Substitutions in a nanobody against bacterial acyl carrier protein

The target is bacterial acyl carrier protein: MVFERLREIISENMGMEKEEISLETSFEDLGLDSLDLVELVMNVEDAFGIEIEEGQNFNTVKDVVDYIQERI

The starting nanobody, numbered sequentially along its chain, is: EVQLVESGGGLVQAGGSLRLFCAASGFTVSSYIIAWLRQAPGKRREWVALIDAGGDTYYADSVKDRFTISRDNAKNTVSLQMNSLKPEDTAIYFCARFTSNLGKLWGQGTQVTVSS

Backbone model:
Amino acid sequence: MVFERLREIISENMGMEKEEISLETSFEDLGLDSLDLVELVMNVEDAFGIEIEEGQNFNTVKDVVDYIQERI
Amino acid sequence: EVQLVESGGGLVQAGGSLRLFCAASGFTVSSYIIAWLRQAPGKRREWVALIDAGGDTYYADSVKDRFTISRDNAKNTVSLQMNSLKPEDTAIYFCARFTSNLGKLWGQGTQVTVSS
Repeated sequence: MVFERLREIISENMGMEKEEISLETSFEDLGLDSLDLVELVMNVEDAFGIEIEEGQNFNTVKDVVDYIQERI
Repeated sequence: EVQLVESGGGLVQAGGSLRLFCAASGFTVSSYIIAWLRQAPGKRREWVALIDAGGDTYYADSVKDRFTISRDNAKNTVSLQMNSLKPEDTAIYFCARFTSNLGKLWGQGTQVTVSS
């Protein structure tokens, strides 16, 4: 399931408990620094075999889940 | 149109140096995270160096102390100085812009080949 895989990736990247991450979690609230952001994007792309194109308006985890599901 | 164009790649002997350039159009490089990525044959893309809007720089362990990323705001370019090159540095090198909303733009890449 895309959400559970994405949740695990965010958990490992940010050092958070999986239970802290929900579909409603905002990326602003995650407090990504520059390195976190680059690594998260590349780890997600690698895990799902996709490319995250420009022009996306991702606010929440759900937005990224929906993006991934359209492309796998 | 928003665009990144890489240049400066080529063939170099091990121990040599090469400088890559990334020219941006349609946006200001100092407002974004700009990273150099590379992809060797049969391997995943990896980031090697990045510079953020605040001017802070980061390097992958494999290139630390050998590569230097810098930004030239007057020319709207980011460059990568690569010293002490090794055959394992052989790859296509890409310049990429990352945005806070997880978007990525990247160019077509420039080939770097390091012969032993």

Every structure and every change in binding described here is predicted by computation, not measured.

1. Does I to V at nanobody position 33 leave binding unchanged? Prediction: yes, it is about the same. In CDR1, I33 rests against the target's S34 and L37. Valine, one carbon shorter, keeps S34 but no longer reaches L37, which suggests that this contact contributes little. The starting design remains the reference, the best design so far, from which each variant is made and against which it is judged.

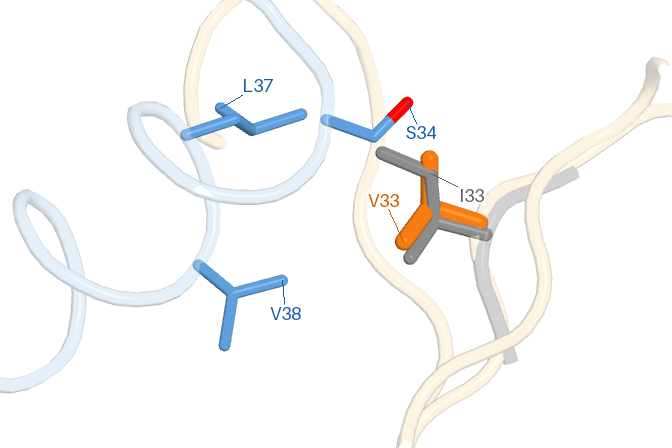
I to V at position 33, with the old side chain in gray, the new one in orange and target residues S34, L37 and V38 in blue. Only one of the repeated predictions is pictured each time, with dashes for its possible hydrogen bonds; a bond that most other predictions lack is treated as absent in the text.

2. Is I to N at position 33, together with R to Y at position 97, deleterious to binding? Prediction: yes, it is deleterious. Like valine, N33 touches only the target's S34. In CDR3, R97 forms a salt bridge with the target's E54, whereas the uncharged tyrosine finds no lasting partner. Either the lost charge pair or a polar group at position 33 could be responsible. Neither substitution is kept.

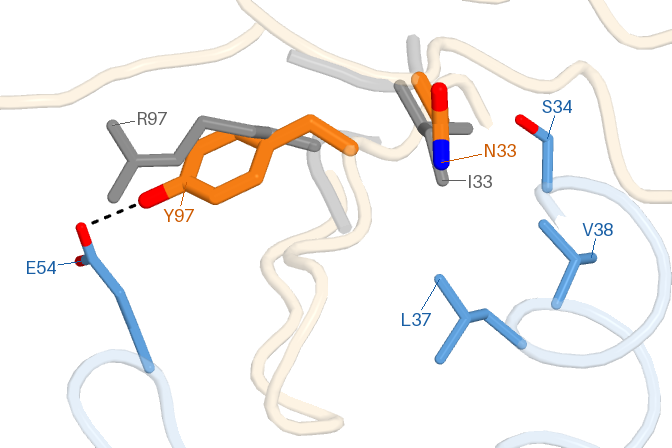
I to N at position 33 and R to Y at position 97, with target residues S34, L37, V38 and E54.

3. Is binding lost with L to W at position 102? Prediction: no, binding is gained. This CDR3 leucine sits against the target's F27, V41 and F58. Tryptophan keeps those partners and also reaches L40, V44, I52 and V64, while the neighbouring nanobody residue N101 gains a backbone hydrogen bond to the target's F58. The large indole ring probably fills a hydrophobic pocket that leucine only partly occupies. This variant becomes the reference.

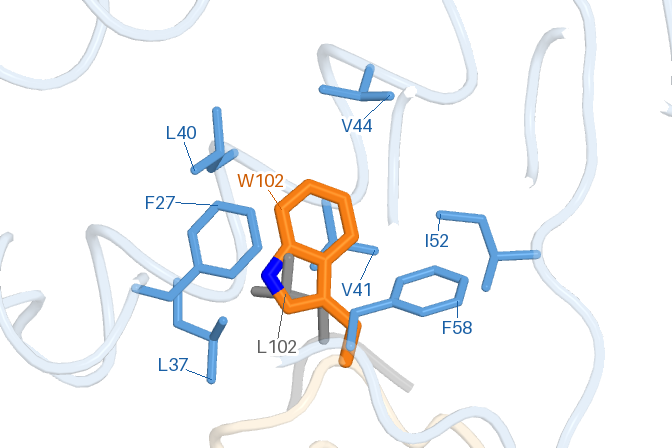
L to W at position 102, among target residues F27, L40, V41, V44, I52 and F58.

4. Does F to K at position 98 leave binding unchanged? Prediction: no, binding goes down sharply. F98, in CDR3, lies on V38 and V41 of a target helix. With lysine, the model cannot place the nanobody reliably, so there are no new contacts to interpret. A likely cause is the cost of putting a charge where an aromatic ring covers nonpolar side chains. F98 stays.

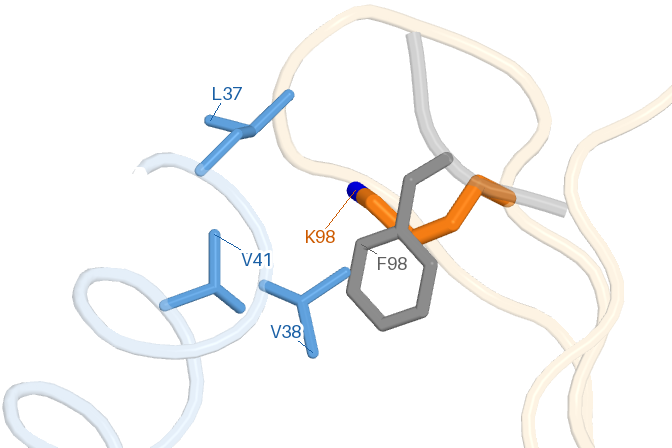
F to K at position 98, beside target residues L37, V38 and V41.

5. Is W to F at position 102, with L to V at position 105, deleterious to binding? Prediction: yes, the pair is deleterious. Phenylalanine stays in the pocket and touches the target's L37, but falls short of V44, I52 and V64. The backbone-to-backbone bond between nanobody N101 and target F58 also goes. At CDR3 position 105, valine meets the target's E54 just as leucine does, so the smaller ring is the likelier cause, though the pairing leaves that unproven. The reference is unchanged.

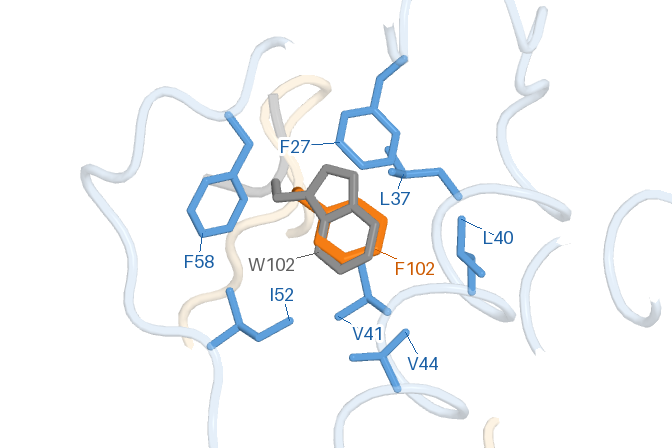
W to F at position 102, among target residues F27, L37, V41, V44, I52 and F58.

6. Is binding lost with N to D at position 101 and G to Y at position 103? Prediction: no, it is gained. N101 touches the target's N57 and hydrogen-bonds to F58 and N59. Aspartate shifts along that loop, bonding to the backbone of G55 and lying against Q56. G103 only grazes the target's Q56, whereas tyrosine lays its side chain against E53 and E54. CDR3 seems to fit the loop better, but this variant alone cannot divide the credit. Both substitutions join W102 in the reference.

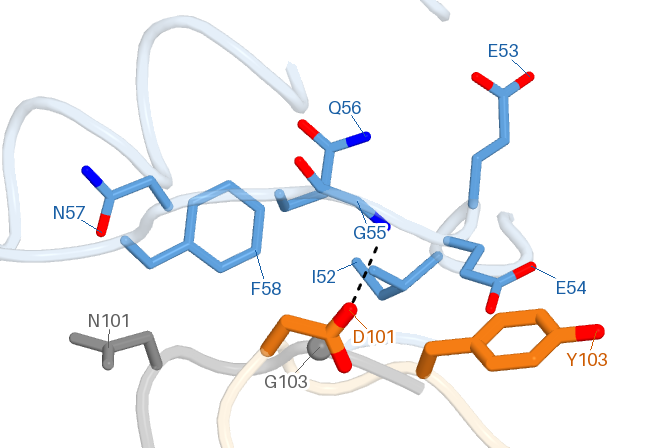
N to D at position 101 and G to Y at position 103, along target residues I52 to F58.

7. Do Y to K at position 58 and W to F at position 102 leave binding unchanged? Prediction: no, binding goes down a great deal. In CDR2, lysine keeps tyrosine's contact with the target's L35 and adds salt bridges to D36 and E39. But the nanobody shifts, its framework R44 loses a salt bridge to the target's D46, and F102 meets only the target's L37, V41 and F58. The new charge pairs apparently cannot make up for a displaced nanobody and a poorly filled pocket. Both substitutions are dropped.

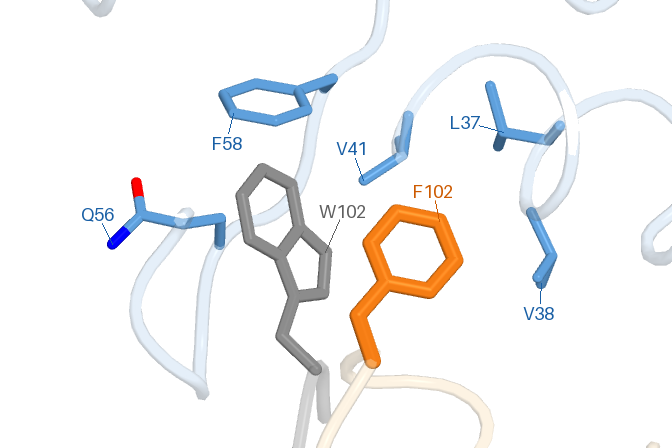
W to F at position 102, with the old nanobody laid onto the new pose, near target residues L37, V38, V41, Q56 and F58.

8. Is Y to G at position 103, with K to R at position 104, deleterious to binding? Prediction: yes, strongly so. Arginine preserves the salt bridge that this CDR3 lysine makes with the target's E45. Glycine, lacking a side chain, hardly reaches the target's E53 and E54, and nanobody D101 slips off the target's Q56. Removal of the ring is the more plausible cause, although arginine is not tested alone. The reference stands.

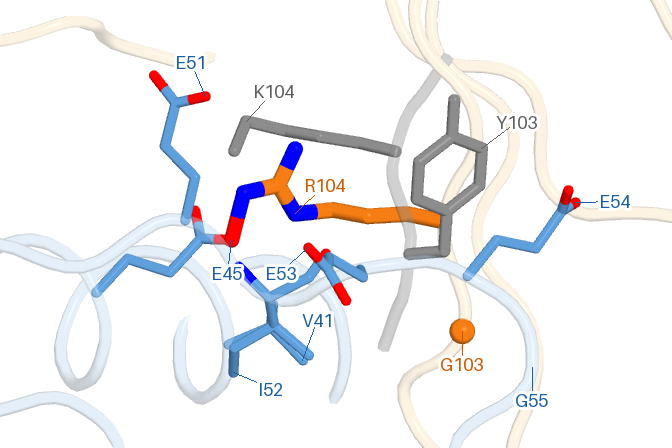
Y to G at position 103 and K to R at position 104, with target residues including E45, E53 and E54.

9. Is binding lost with Y to K at position 103? Prediction: yes, it declines steeply. A positive charge might seem suited to the target's E53 and E54, yet lysine touches only E54 and forms no salt bridge. Nanobody D101 also loses its hold on the target's G55 and Q56. This suggests that the site favors a broad ring, which can cover the glutamates' carbon atoms and may steady CDR3. Y103 is retained.

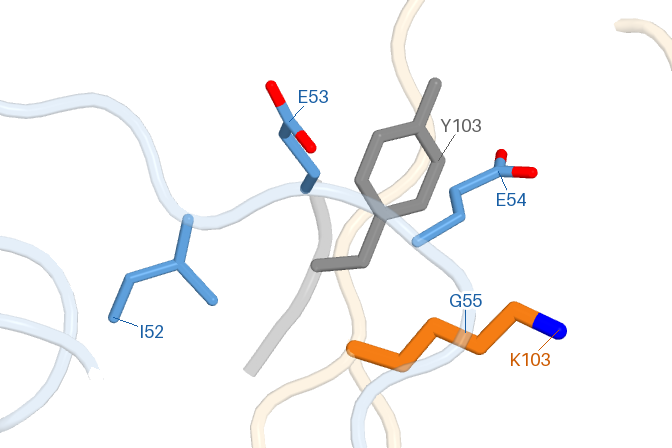
Y to K at position 103, beside target residues I52, E53, E54 and G55.

10. Does D to N at position 52 leave binding unchanged? Prediction: yes, essentially unchanged. This CDR2 aspartate touches the target's S34 and hydrogen-bonds to it, and asparagine does both as well. The two have similar shapes and each offers an oxygen as an acceptor, so the negative charge appears dispensable. The reference keeps D52.

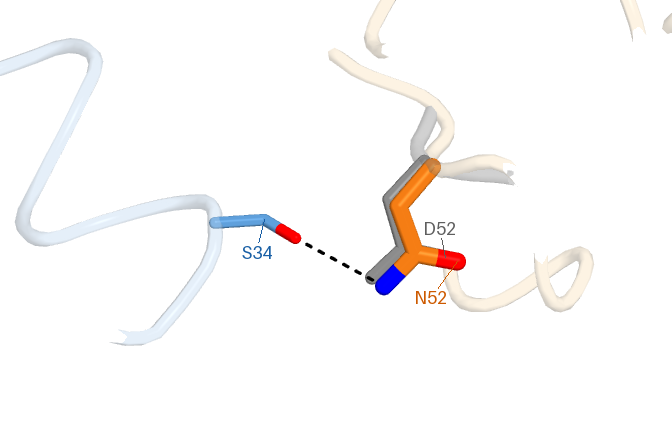
D to N at position 52, next to target residue S34.

11. Is Y to F at nanobody position 58 deleterious to binding? Prediction: no, it is neutral. Either ring rests on the target's L35. Phenylalanine lacks only the hydroxyl group, which presumably adds little against a nonpolar leucine. Y58 stays in the reference.

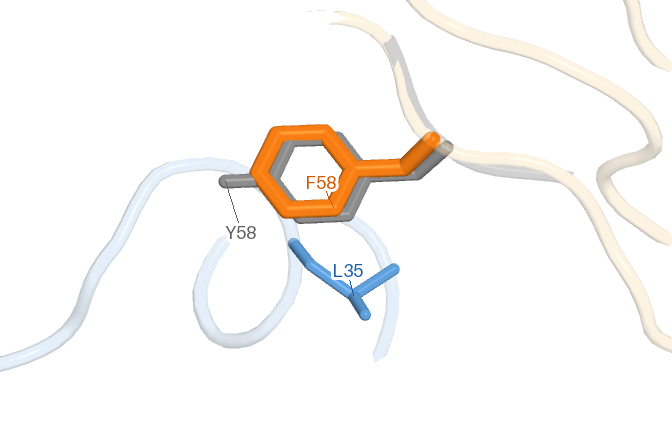
Y to F at position 58, next to target residue L35.

12. Is binding lost with I to N at position 33 and F to I at position 98? Prediction: yes, it declines greatly. In the reference, I33 touches the target's S34, and F98 covers its V38, V41 and M42. The variant yields no dependable arrangement of the complex. A branched isoleucine may be a poor replacement for the flat ring, but N33 also appears in the weakened variant 2 and may share the blame. Neither is carried forward.

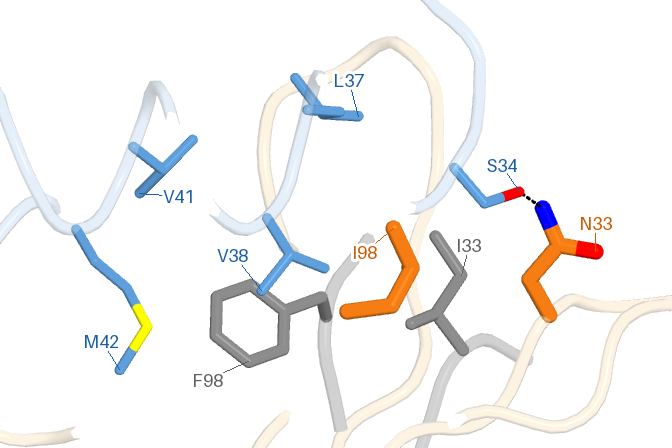
I to N at position 33 and F to I at position 98, with target residues S34, L37, V38, V41 and M42.

13. Does Y to F at position 103 leave binding unchanged? Prediction: yes, it is much the same. Phenylalanine lies against the target's E53 and E54 as tyrosine does. Set beside the glycine and lysine variants, this points to the ring, more than the hydroxyl, as the useful part. The reference keeps tyrosine.

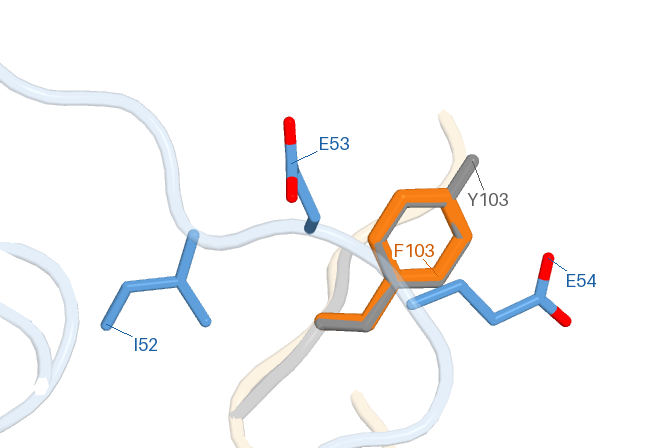
Y to F at position 103, beside target residues I52, E53 and E54.

14. Is T to I at position 99 deleterious to binding? Prediction: yes, severely. T99, in CDR3, only brushes the target's L37, whereas isoleucine contacts E54. Its neighbours change partners too: Y103 gains the target's V41 and E45, but D101 loses its bond to G55, and W102 loses F27 and L40 in the pocket. Threonine may therefore matter by shaping the loop that presents those side chains. T99 stays.

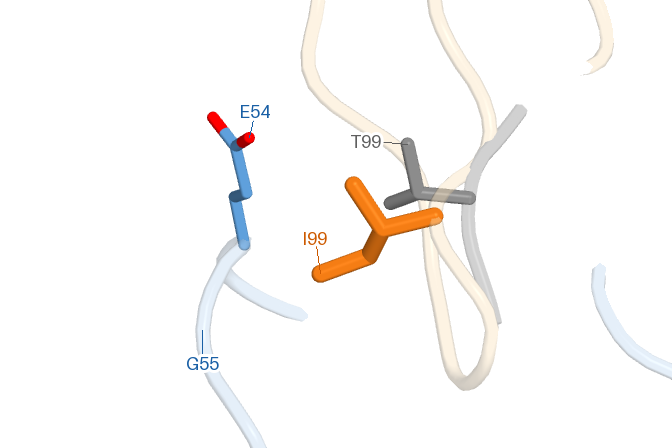
T to I at position 99, with target residues E54 and G55.

15. Is binding lost with K to S at position 104? Prediction: no, it is gained. Lysine forms a salt bridge with the target's E45, which serine scarcely reaches. The nanobody's framework R45 now pairs with both E45 and D46 of the target, and D101 settles against the target's G55, although framework W47 loses the target's V38 and M42. A small neutral residue plausibly makes room for R45 to take over the acidic patch. This variant becomes the reference.

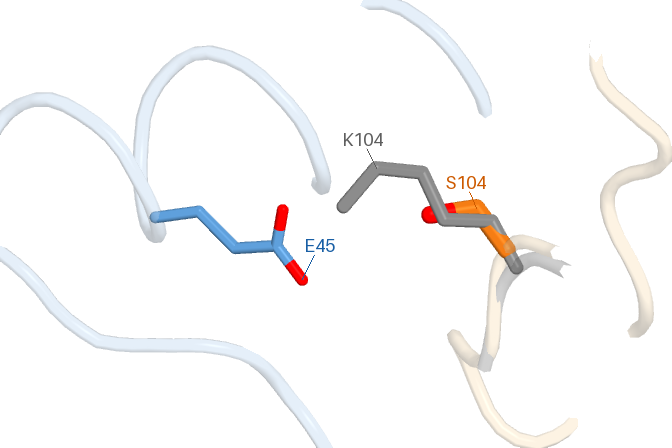
K to S at position 104, near target residue E45.

16. Does D to N at position 101 leave binding unchanged? Prediction: no, binding goes down. Aspartate hydrogen-bonds to the backbone of the target's G55 and sits against G55 and Q56. Asparagine only skims the loop and does not recover the bonds it makes in variant 3. A carboxylate is probably the better partner for a backbone amide here, so this reversal supports a contribution from D101 itself, at least alongside Y103 and S104. D101 is kept.

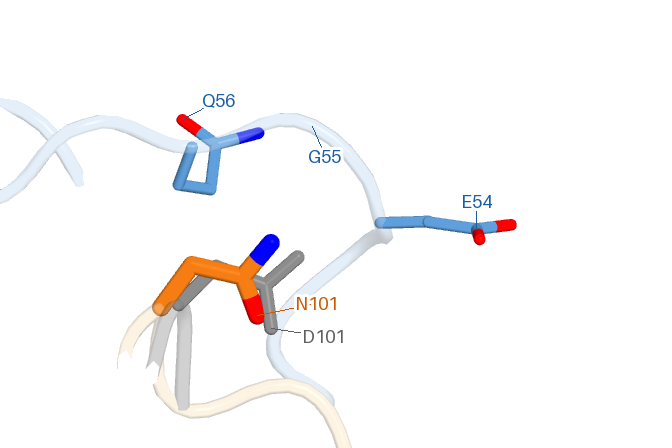
D to N at position 101, beside target residues E54, G55 and Q56.

17. Is Y to L at nanobody position 58 deleterious to binding? Prediction: yes, it is deleterious. Leucine still touches the target's L35, but elsewhere in CDR2, D52 loses its contact and hydrogen bond with the target's S34, and L50 trades the target's V38 for S34. Since phenylalanine is tolerated here, an aromatic ring may help hold CDR2 in register with the helix. The reference keeps Y58.

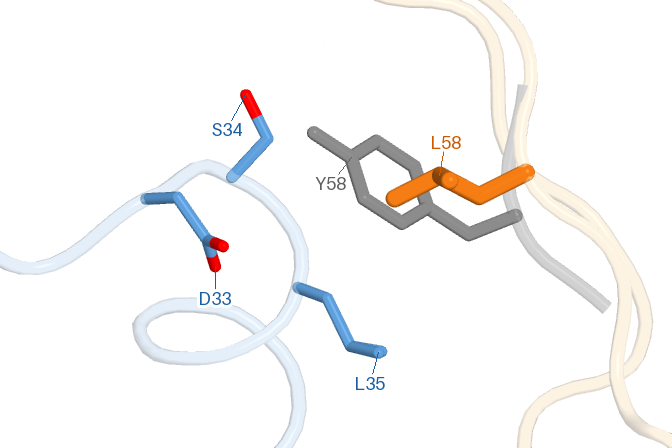
Y to L at position 58, with target residues D33, S34 and L35.

18. Is binding lost with F to L at position 98 and D to G at position 101? Prediction: yes, it declines sharply. Leucine touches the target's L37 in place of V38, V41 and M42. Glycine gives up the target's G55 and Q56 for a backbone bond with F58. In the framework, R45 loses its salt bridge to the target's D46, and W47 its hydrogen bond to E39. Both substitutions remove contacts that look useful, and their shares cannot be separated. Neither is adopted.

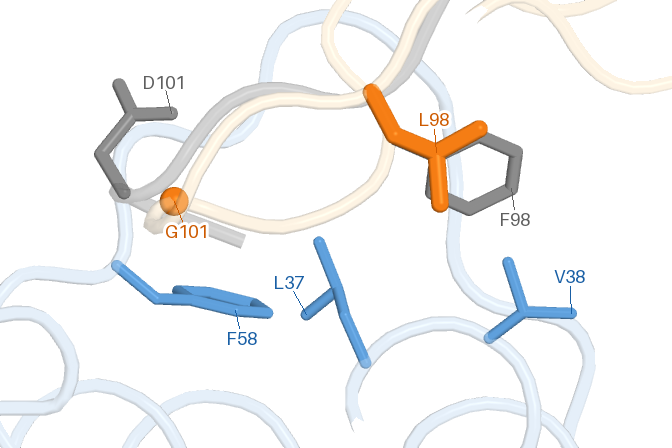
F to L at position 98 and D to G at position 101, with the old nanobody laid onto the new pose, near target residues L37, V38 and F58.

The best design overall is variant 15, which carries N to D at position 101, L to W at 102, G to Y at 103 and K to S at 104. It is predicted to bind far better than the starting nanobody, and its interface is modelled with confidence.

Its sequence is: EVQLVESGGGLVQAGGSLRLFCAASGFTVSSYIIAWLRQAPGKRREWVALIDAGGDTYYADSVKDRFTISRDNAKNTVSLQMNSLKPEDTAIYFCARFTSDWYSLWGQGTQVTVSS

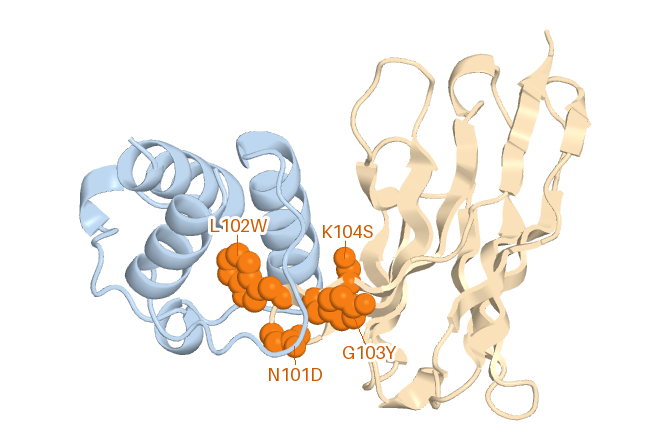
The whole final complex, with the target in pale blue, the nanobody in pale orange and the side chains that differ from the start as orange spheres.

What, then, does this target want from a binder? The predictions favor an interface built around aromatic side chains in CDR3. Tryptophan at 102 fills the target's pocket of F27, L37, L40, V41, V44, I52, F58 and V64. Phenylalanine at 98 covers the target's V38, V41 and M42, and tyrosine or phenylalanine at 103 lies on its E53 and E54. Around these, the predictions favor aspartate at 101 for the target's G55 backbone, threonine at 99, and serine at 104, with framework R45 supplying the salt bridges to the target's E45 and D46.

Near the target's S34 and L35, the predictions allow more latitude: isoleucine or valine at nanobody position 33, aspartate or asparagine at 52, and tyrosine or phenylalanine at 58. They argue against a smaller residue at 102, against removing the rings at 58, 98 or 103, and against isoleucine at 99. Although the target is acidic, every variant that puts lysine in place of one of those rings is predicted to bind far worse.